The target is an AlpA family phage regulatory protein from Polymorphobacter glacialis.

Target sequence: MNTAFDEGPRIYRAGQLYNVVGLKRNAIEQRMQQNDFPKPIILGPRSKGWLVHEVHSWLLERKAQRDATGQGHNPCPRPKARAG

Starting antibody Fv, numbered sequentially along each chain: VH: EVQLVESGAEVKKPGASVKVSCKASGYTFTLYFIHWVRQAPGQRLEWMGWITGNLGIIKYSQKFQDRVTITRDTSASTAYMELSSLRSEDTAIYYCARLMYILRLDSTFTVTLALDYWGQGTLVTVSS VL: QSALTQPASVSGSPGQSITISCTGTSSDIGKYNSVSWFQQHPGKAPKLMLYDVSKRASGVSSRFSGSKSGNTASLTISGLQAEDEADYYCSSDGEGLRLVFGGGTKLTVL

This is the structural model for those sequences.
């Protein structure tokens, strides 16, 4: 079973990553420090990459957040006086 | 192997509530959405809502938003759907399903979304 | 909110080919190639057969194929067999990462 993609590379390097997510290095580093972006894997002494599936899951959650009328709790909002 | 295992069948009276669980295994739960879809006898599939795995963002169908609550417990890799104020027309099989996605970042920039794995279904019978 | 249109029933004889249509709008099927097809036998959960219009899910026979033209997607089953008798549903992307389902088509193998 494929989990995220079927033909592309499994790893984004920093240059690819910035183009894919539309954020620059400082913004990505800030988000990682806040646990709000996937952390890289270490490929070597000065070499790191990001798992493509994790980056794409992150993008999809951003789209979901934009598209929802919810309150943005993390983790899942507690059921309360919610409609439904 | 990816599996979604739902809780057992329920018999309820009108006005009661039911909570169906959906235990996921064989994949990283936080990386996928779970959708809830129901099917009344002889009827079409009816989408109820989804919840995202990591952030817990929820979207409800307008039809059900006043009565449905979808939650998840990441530590248990389990999603839940609770339907309140049950009526006889709520008699149905309730399914959870995982949303597979493929995001292509080539010149097409296309996204594929599909419900690739389904729970076995939970029959909820509402009768007096 | 829109639903996809499918014929209520189709039938065929063993060995024949049949086609089930799924018609949407320029906002769903006509816009993106995110069409899925599900097979559902009585008493069973739906099973994903095709996704992305024409890609077969793991383990699905090459007798199942899919295509799209404009706002209409099609599922074709060749070499029809008795076990193909089931209900078939299409789905497409909807607004807000919601999936939109067709009403289902009962396939009878005579």
């Amino acid at each position: 079973m494929n989990t995220a993609f079927d033909e592309g590379p499994r790893i984004y390097r920093a240059g690819q990553l910035y183009n894919v997510v539309g954020l620059k290095r400082n913004a990505i580093e800030q988000r990682m420090q806040q646990n709000d972006f996937p952390k890289p894997i270490i490929l070597g002494p000065r070499s790191k990459g990001w798992l493509v599936h994790e980056v794409h899951s992150w993008l999809l959650e951003r789209k979901a957040q934009r598209d929802a009328t919810g309150q943005g709790h993390n983790p899942c909002p507690r059921p309360k006086a919610r409609a439904g | 192997e990816v599996q979604l295992v739902e809780s057992g069948a329920e018999v309820k009276k009108p006005g009661a509530s039911v909570k169906v669980s959906c235990k996921a295994s064989g994949y990283t739960f936080t990386l996928y959405f779970i959708h809830w879809v129901r099917q009344a006898p002889g009827q079409r599939l009816e989408w109820m809502g989804w919840i995202t795995g990591n952030l817990g963002i929820i979207k409800y169908s307008q039809k059900f938003q006043d009565r449905v609550t979808i939650t998840r417990d990441t530590s248990a890799s389990t999603a839940y759907m609770e339907l309140s104020s049950l009526r006889s027309e709520d008699t149905a099989i309730y399914y959870c399903a995982r949303l597979m996605y493929i995001l292509r970042l080539d010149s097409t920039f296309t996204v594929t979304l599909a419900l690739d794995y389904w729970g076995q279904g939970t029959l909820v019978t509402v009768s007096s | 909110q829109s639903a996809l249109t499918q014929p209520a029933s189709v039938s065929g004889s063993p060995g024949q080919s049949i086609t089930i249509s799924c018609t949407g709008t320029s906002s769903d099927i006509g816009k993106y190639n995110s069409v899925s097809w599900f097979q559902q036998h009585p008493g069973k959960a739906p099973k994903l057969m095709l996704y992305d219009v024409s890609k077969r899910a793991s383990g699905v026979s090459s007798r199942f194929s899919g295509s799209k033209s404009g706002n209409t997607a099609s599922l074709t089953i060749s070499g029809l067999q008795a076990e193909d008798e089931a209900d078939y549903y299409c789905s497409s992307d909807g607004e807000g990462l919601r999936l939109v389902f067709g009403g289902g088509t009962k396939l009878t193998v005579l």

Every structure and every effect on binding described here is computed rather than measured.

What does heavy Y101F do to the starting design, our first reference? This CDR-H3 tyrosine lies against target H56, S57 and L60 and hydrogen-bonds to the backbone of S57.

Prediction: The variant scores above the start and becomes the reference. In a shifted pose, phenylalanine keeps those neighbors and adds target H53. The ring's fit against the helix seems to matter more than the lost hydrogen bond.

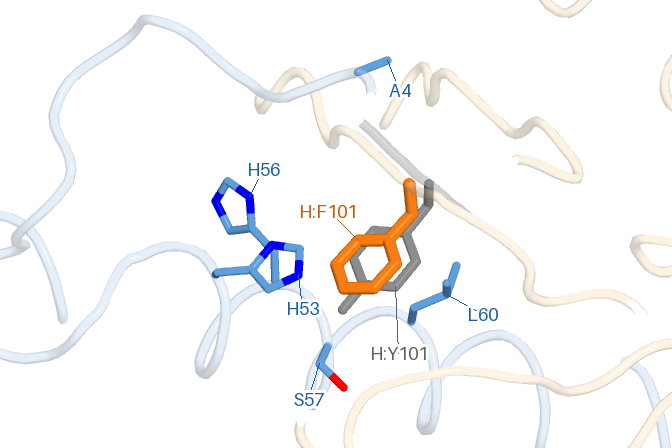
Heavy Y101F beside target H53, H56, S57 and L60, with the old side chain gray, the new one orange and target residues blue. Throughout, dashed lines are the polar contacts of just the one model drawn; the text follows the consensus of the predictions, so the two can differ.

How does heavy F33Y + heavy N54H + heavy L55F + light G96A fare? Heavy F33 in CDR-H1 rests on target L60 and A64, while heavy N54 and L55 in CDR-H2 offer backbone hydrogen bonds to target E61. Light G96 grazes target D67.

Prediction: Predicted affinity is far lower, and no reliable pose emerges. Every replacement is larger, so crowding is plausible, but no single substitution can be blamed.

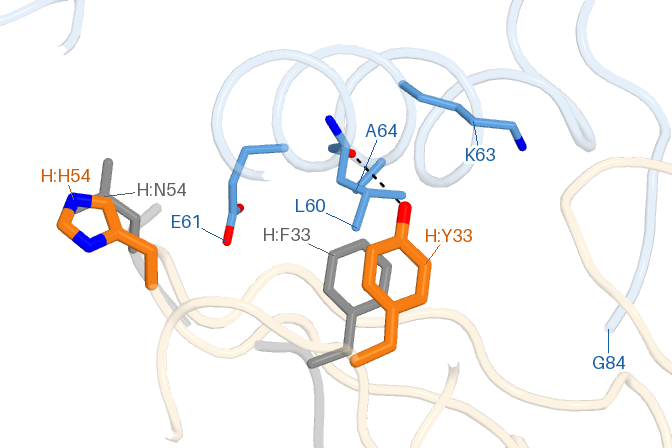
Heavy F33Y + heavy N54H, with target L60, E61, K63 and A64.

What about light G96R alone? The glycine, in CDR-L3, only just reaches target D67.

Prediction: It scores level with the reference and is not kept. Arginine settles against target D67, but the pose moves and light L97 loses target K63, so gain and loss may cancel.

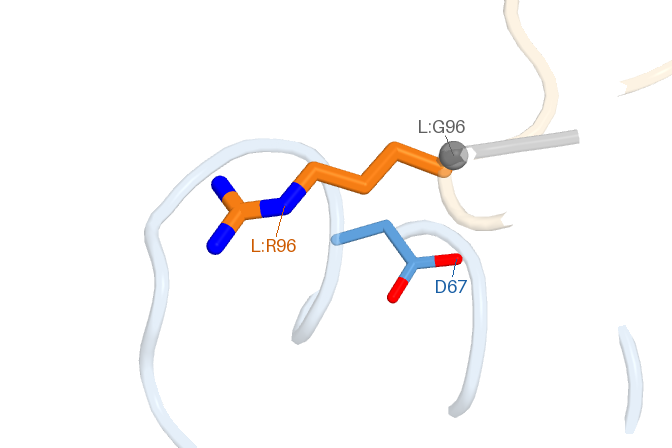
Light G96R with target D67.

What follows from heavy Y32G + heavy R98Y? In the reference, heavy Y32 in CDR-H1 leans on target H53 and hydrogen-bonds to it. Heavy R98, at the base of CDR-H3, has no lasting target contact.

Prediction: The pair is computed to be strongly unfavorable. Glycine gives up target H53, and the new tyrosine merely brushes it. The shifted pose adds a hydrogen bond from the light E95 backbone to target K63, but costs other heavy-chain contacts with target H53, S57 and E61. Losing the heavy Y32 side chain probably contributes.

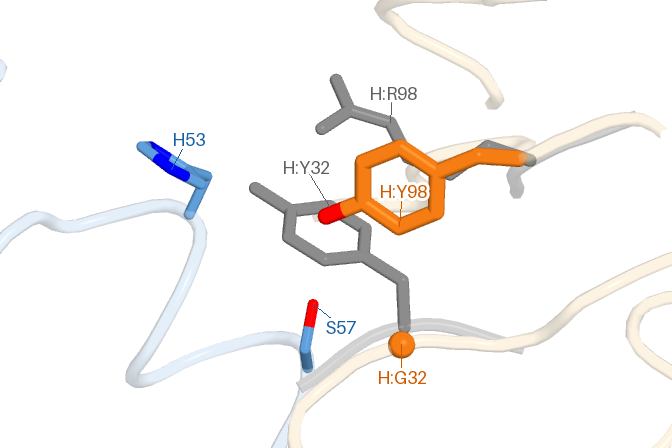
Heavy Y32G + heavy R98Y near target H53 and S57, with the old binder overlaid on the new pose.

Where does heavy T30E + heavy L103R + heavy L113I + light Y51H land? Heavy L103 in CDR-H3 sits against target H56 and L59. The others make glancing contacts: heavy T30 with target S57 and E61, heavy L113 with target L60, and framework residue light Y51 with target A4.

Prediction: It scores far below the reference, with no dependable pose. Arginine may suit the leucine's site poorly, and glutamate may repel target E61, but neither idea is tested alone.

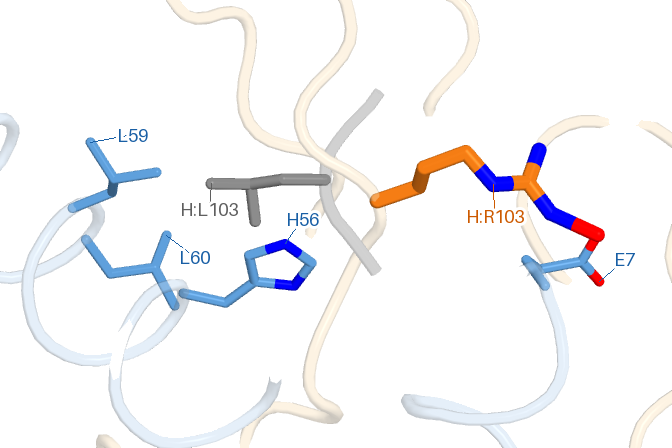
Heavy L103R with target E7, H56, L59 and L60.

What happens with heavy Y117V + light L97Q? Heavy Y117, at the end of CDR-H3, skims target N2 and T3. Light L97 in CDR-L3 nestles against target L60, K63 and A64.

Prediction: Predicted affinity is about unchanged, and the reference stays. Valine makes no stable contact, while glutamine trades the leucine's partners for a hydrogen bond to target D67. As the pose adjusts, heavy L103 gains target L60 and heavy F33 loses target A64. The exchanges appear to balance.

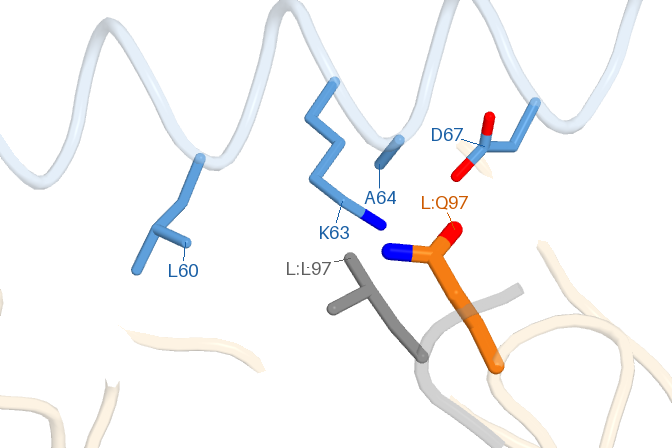
Light L97Q with target L60, K63, A64 and D67.

How does heavy L103Q + light S58A compare? Heavy L103 contacts target H56 and L59, and light S58 in CDR-L2 meets target N2.

Prediction: This variant scores far below the reference. Glutamine only grazes target F5, D6 and H56, and alanine lets go of target N2. In the altered pose, heavy V111 reaches target L60 but heavy F101 loses target S57. Heavy 103 may need a nonpolar side chain, though the light substitution could share the blame.

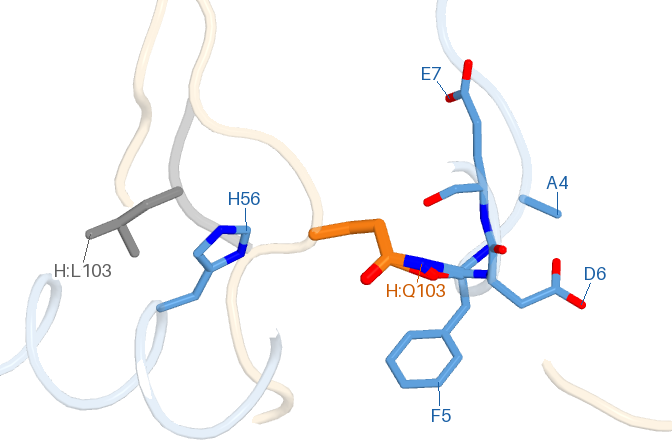
Heavy L103Q near target F5, D6 and H56, with the old binder overlaid on the new pose.

What is the effect of heavy W50L + heavy I57K? Both are in CDR-H2, where the tryptophan covers target A64 and the isoleucine lies against target Q65.

Prediction: The pair is computed to be unfavorable. Leucine has no steady partner, and lysine only brushes target D36, E61 and Q65. The pose rearranges, bringing heavy L55 onto target D36 but pulling heavy F33 off target A64 and breaking the hydrogen bond from heavy Y32 to target H53. Reduced cover over target A64 is one plausible cost.

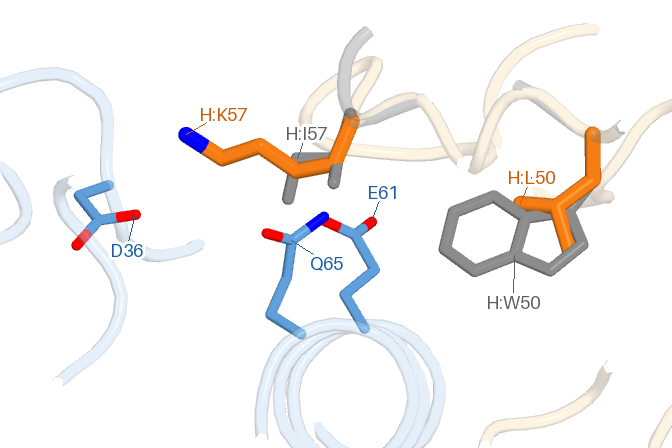
Heavy W50L + heavy I57K with target D36, E61 and Q65, the old binder overlaid on the new pose.

What does heavy L31K change? This CDR-H1 leucine lies across target E54 and S57, and its backbone hydrogen-bonds to S57.

Prediction: Predicted affinity is much lower, and the antibody can no longer be placed with confidence. Lysine might seem a natural partner for target E54, but the site apparently prefers leucine's branched, nonpolar shape. Burying a charge costs hydration, which a nearby acid does not always repay.

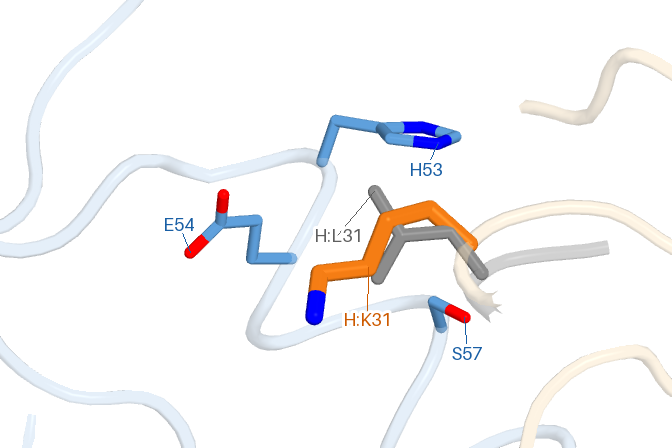
Heavy L31K with target H53, E54 and S57.

What comes of heavy L103I + light L97M? The heavy leucine touches target H56 and L59, and the light one touches target L60, K63 and A64.

Prediction: The variant scores above the reference and replaces it, so both substitutions carry forward. The pose shifts, with isoleucine retaining only target H56 and methionine keeping all its predecessor's partners. A subtler hydrophobic fit is possible, but the contacts do not explain the gain or show which substitution supplies it.

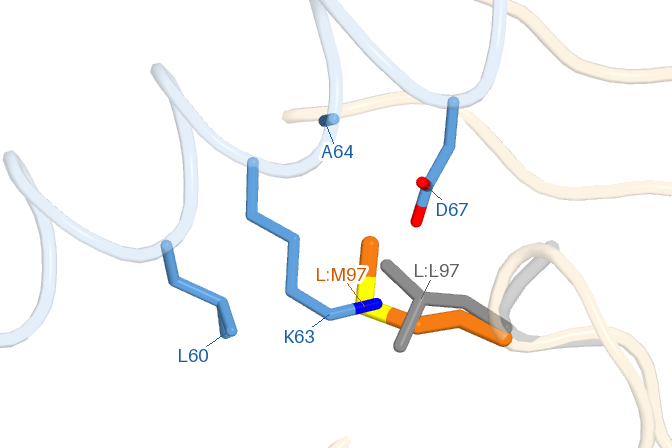
Light L97M near target L60, K63, A64 and D67, with the old binder overlaid on the new pose.

How about heavy I58M + heavy I102H + heavy R104D + heavy L113I? Heavy I58 in CDR-H2 skims target A68. In CDR-H3, heavy I102 grazes target N2, heavy R104 has no regular partner, and heavy L113 now rests on target L60.

Prediction: Predicted affinity is lower. Histidine finds target F5, which the new isoleucine also brushes, while methionine and aspartate hold nothing. In the shifted pose, heavy I103 gains target L60 and a backbone hydrogen bond to target H56. However, heavy 113 and light M97 leave target L60, and contacts with target A64 and D67 are lost, which may outweigh those gains.

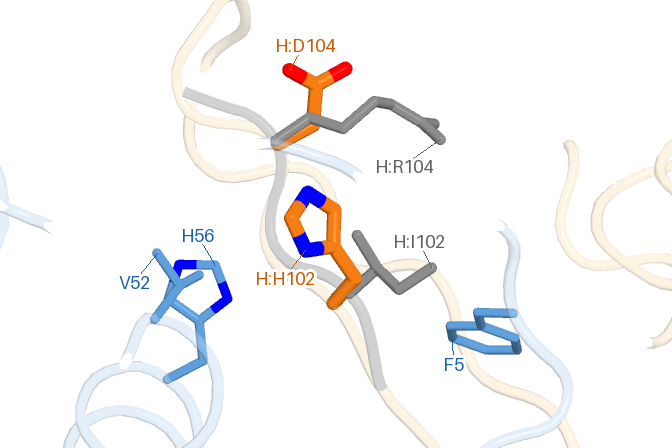
Heavy I102H + heavy R104D with target F5, V52 and H56, the old binder overlaid on the new pose.

Where does heavy T30I + heavy Y32A + heavy F101M + heavy I103L stand? Heavy T30 lightly touches target S57 and E61, and heavy Y32 hydrogen-bonds to target H53. Heavy F101 spans target H53, H56, S57 and L60, with heavy I103 also on target H56.

Prediction: The set is computed to be highly unfavorable and yields no trustworthy pose. Leucine at heavy 103 served in earlier references, so suspicion falls more on removing both aromatic rings around target H53.

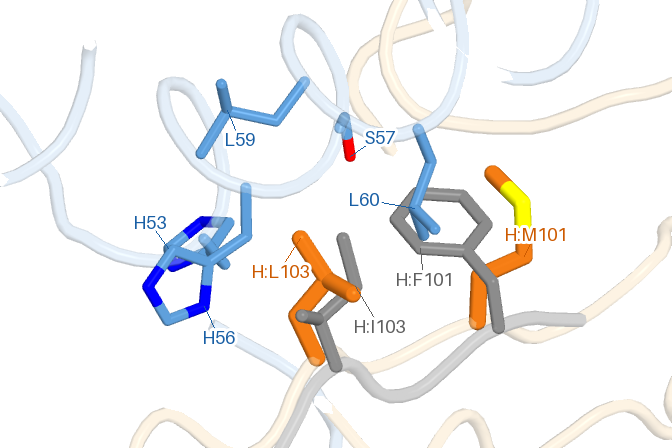
Heavy F101M + heavy I103L with target H53, H56, S57, L59 and L60.

What does heavy K59E + heavy F101Q + heavy R104Y + light G96E do? Heavy K59 in CDR-H2 hydrogen-bonds to the backbone of target D67, a residue light G96 just reaches. Heavy F101 covers the helix face from target H53 to L60, and heavy R104 lacks a steady contact.

Prediction: It scores far below the reference. Glutamine keeps only target L60, heavy E59 merely grazes target A68 and T69, and tyrosine finds no partner. The pose moves and heavy Y32 loses its hydrogen bond. Light E96 meets target D67 and more of CDR-H3 reaches target L60, but this probably cannot replace the lost ring and hydrogen bonds.

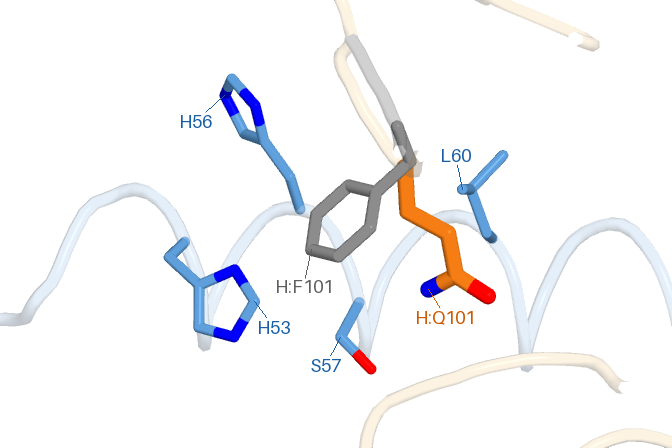
Heavy F101Q with target H53, H56, S57 and L60.

How does heavy N54R + heavy L55K + heavy D106T + light G96E fare? The backbones of heavy N54 and L55 hydrogen-bond to target E61, which the leucine also leans on. Heavy D106 in CDR-H3 has no lasting contact, and light G96 skims target D67.

Prediction: Predicted affinity is higher, and this variant becomes the reference. Heavy R54 forms salt bridges with target D36 and E61 and hydrogen-bonds to the target N35 backbone. Heavy K55 keeps its backbone bond and also pairs with target D36, despite lying near the positive target R62. Threonine stays free, and light E96 rests on target D67. As the pose shifts, heavy T52 leaves target E61 and heavy I57 moves against it. Charge pairing with the acidic patch is the likeliest benefit, although no substitution is isolated.

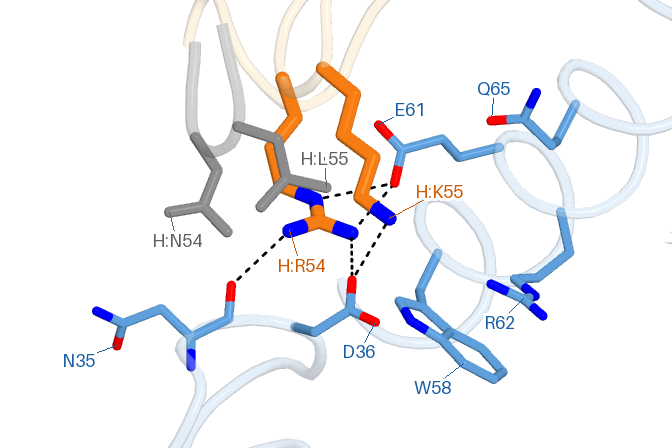
Heavy N54R + heavy L55K with target N35, D36, E61 and R62.

What follows from heavy L31H + heavy Y32Q + heavy K55Y + heavy I103S? Heavy L31 contacts target E54 and S57, heavy Y32 holds target H53, heavy K55 engages target D36 and E61, and heavy I103 sits on target H56.

Prediction: The combination is computed to be very unfavorable, and its pose is uncertain. It makes two nonpolar contact residues polar, replaces the ring at target H53 and removes a salt-bridging charge, any of which could matter.

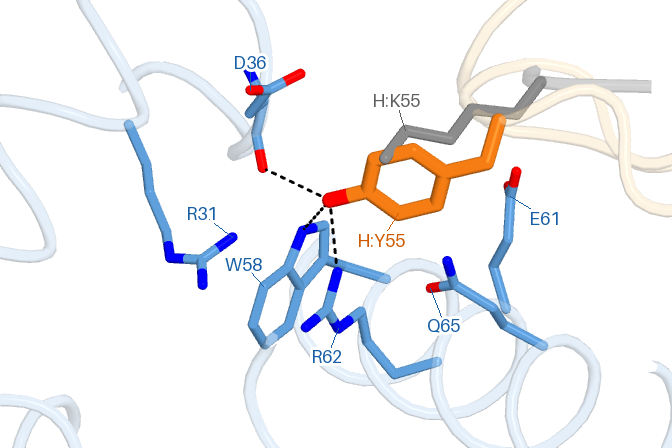
Heavy K55Y with target D36, W58, E61 and R62.

What about light A57V? This CDR-L2 alanine has no consistent contact with the target.

Prediction: The variant scores about even with the reference and is not adopted. Valine does not engage the target either, which likely explains the indifference.

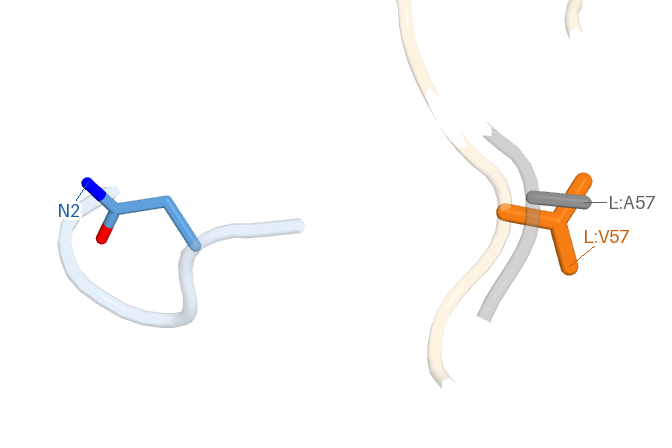
Light A57V with target N2.

What happens with heavy Y32L? The tyrosine both presses against target H53 and hydrogen-bonds to it.

Prediction: Predicted affinity is lower. Leucine makes no stable contact, and heavy F101 also loses target H53 as the pose moves. Hydrophobic bulk alone seems insufficient here, though this variant cannot separate the ring's role from the hydroxyl's.

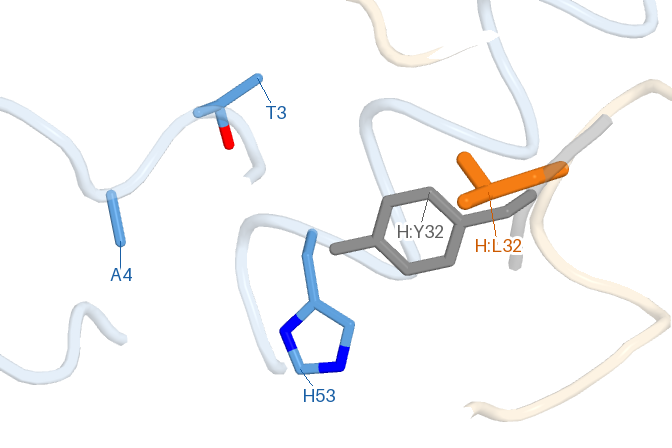
Heavy Y32L with target T3, A4 and H53.

The best design overall carries heavy N54R + heavy L55K + heavy Y101F + heavy L103I + heavy D106T + light G96E + light L97M. Its predicted affinity is far higher than that of the start, and its interface is modelled with confidence.

Final sequence: VH: EVQLVESGAEVKKPGASVKVSCKASGYTFTLYFIHWVRQAPGQRLEWMGWITGRKGIIKYSQKFQDRVTITRDTSASTAYMELSSLRSEDTAIYYCARLMFIIRLTSTFTVTLALDYWGQGTLVTVSS VL: QSALTQPASVSGSPGQSITISCTGTSSDIGKYNSVSWFQQHPGKAPKLMLYDVSKRASGVSSRFSGSKSGNTASLTISGLQAEDEADYYCSSDGEEMRLVFGGGTKLTVL

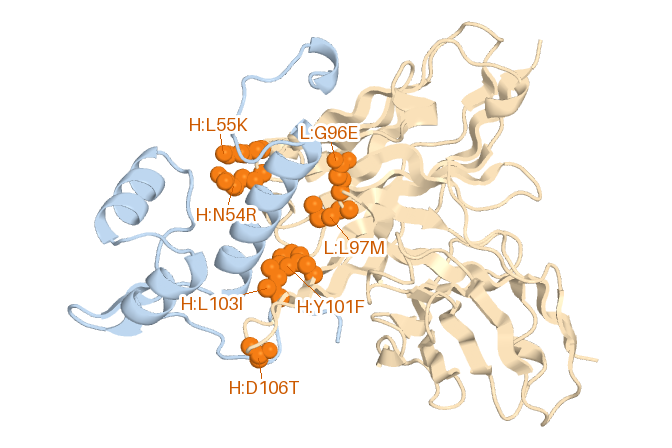
The final complex, with the target pale blue, the binder pale orange and side chains that differ from the start as orange spheres.

So what does this target want from a binder? The predictions favor mostly nonpolar cover along its helix from H53 to A64. That means leucine at heavy 31 against target E54 and S57, phenylalanine at heavy 101 across target H53, H56, S57 and L60, and isoleucine or leucine at heavy 103 beside target H56. Heavy 32 favors tyrosine, which gives target H53 both a ring and a hydrogen bond. Farther along, heavy F33, heavy W50, heavy L113 and light M97 together cover target L60 and A64.

Around that core, the predictions favor positive side chains where they can pair with acids. Arginine and lysine at heavy 54 and 55 face target D36 and E61, and in the final model heavy R104 also forms a salt bridge with target E7. Light 96 and 97, near target D67, appear more forgiving and can accept polar residues.

The predictions argue most directly against lysine at heavy 31 and leucine at heavy 32, each tested alone. With less certainty, because the evidence comes from combined substitutions, they also discourage removing the ring at heavy 101, making heavy 103 polar or charged, and shrinking heavy W50.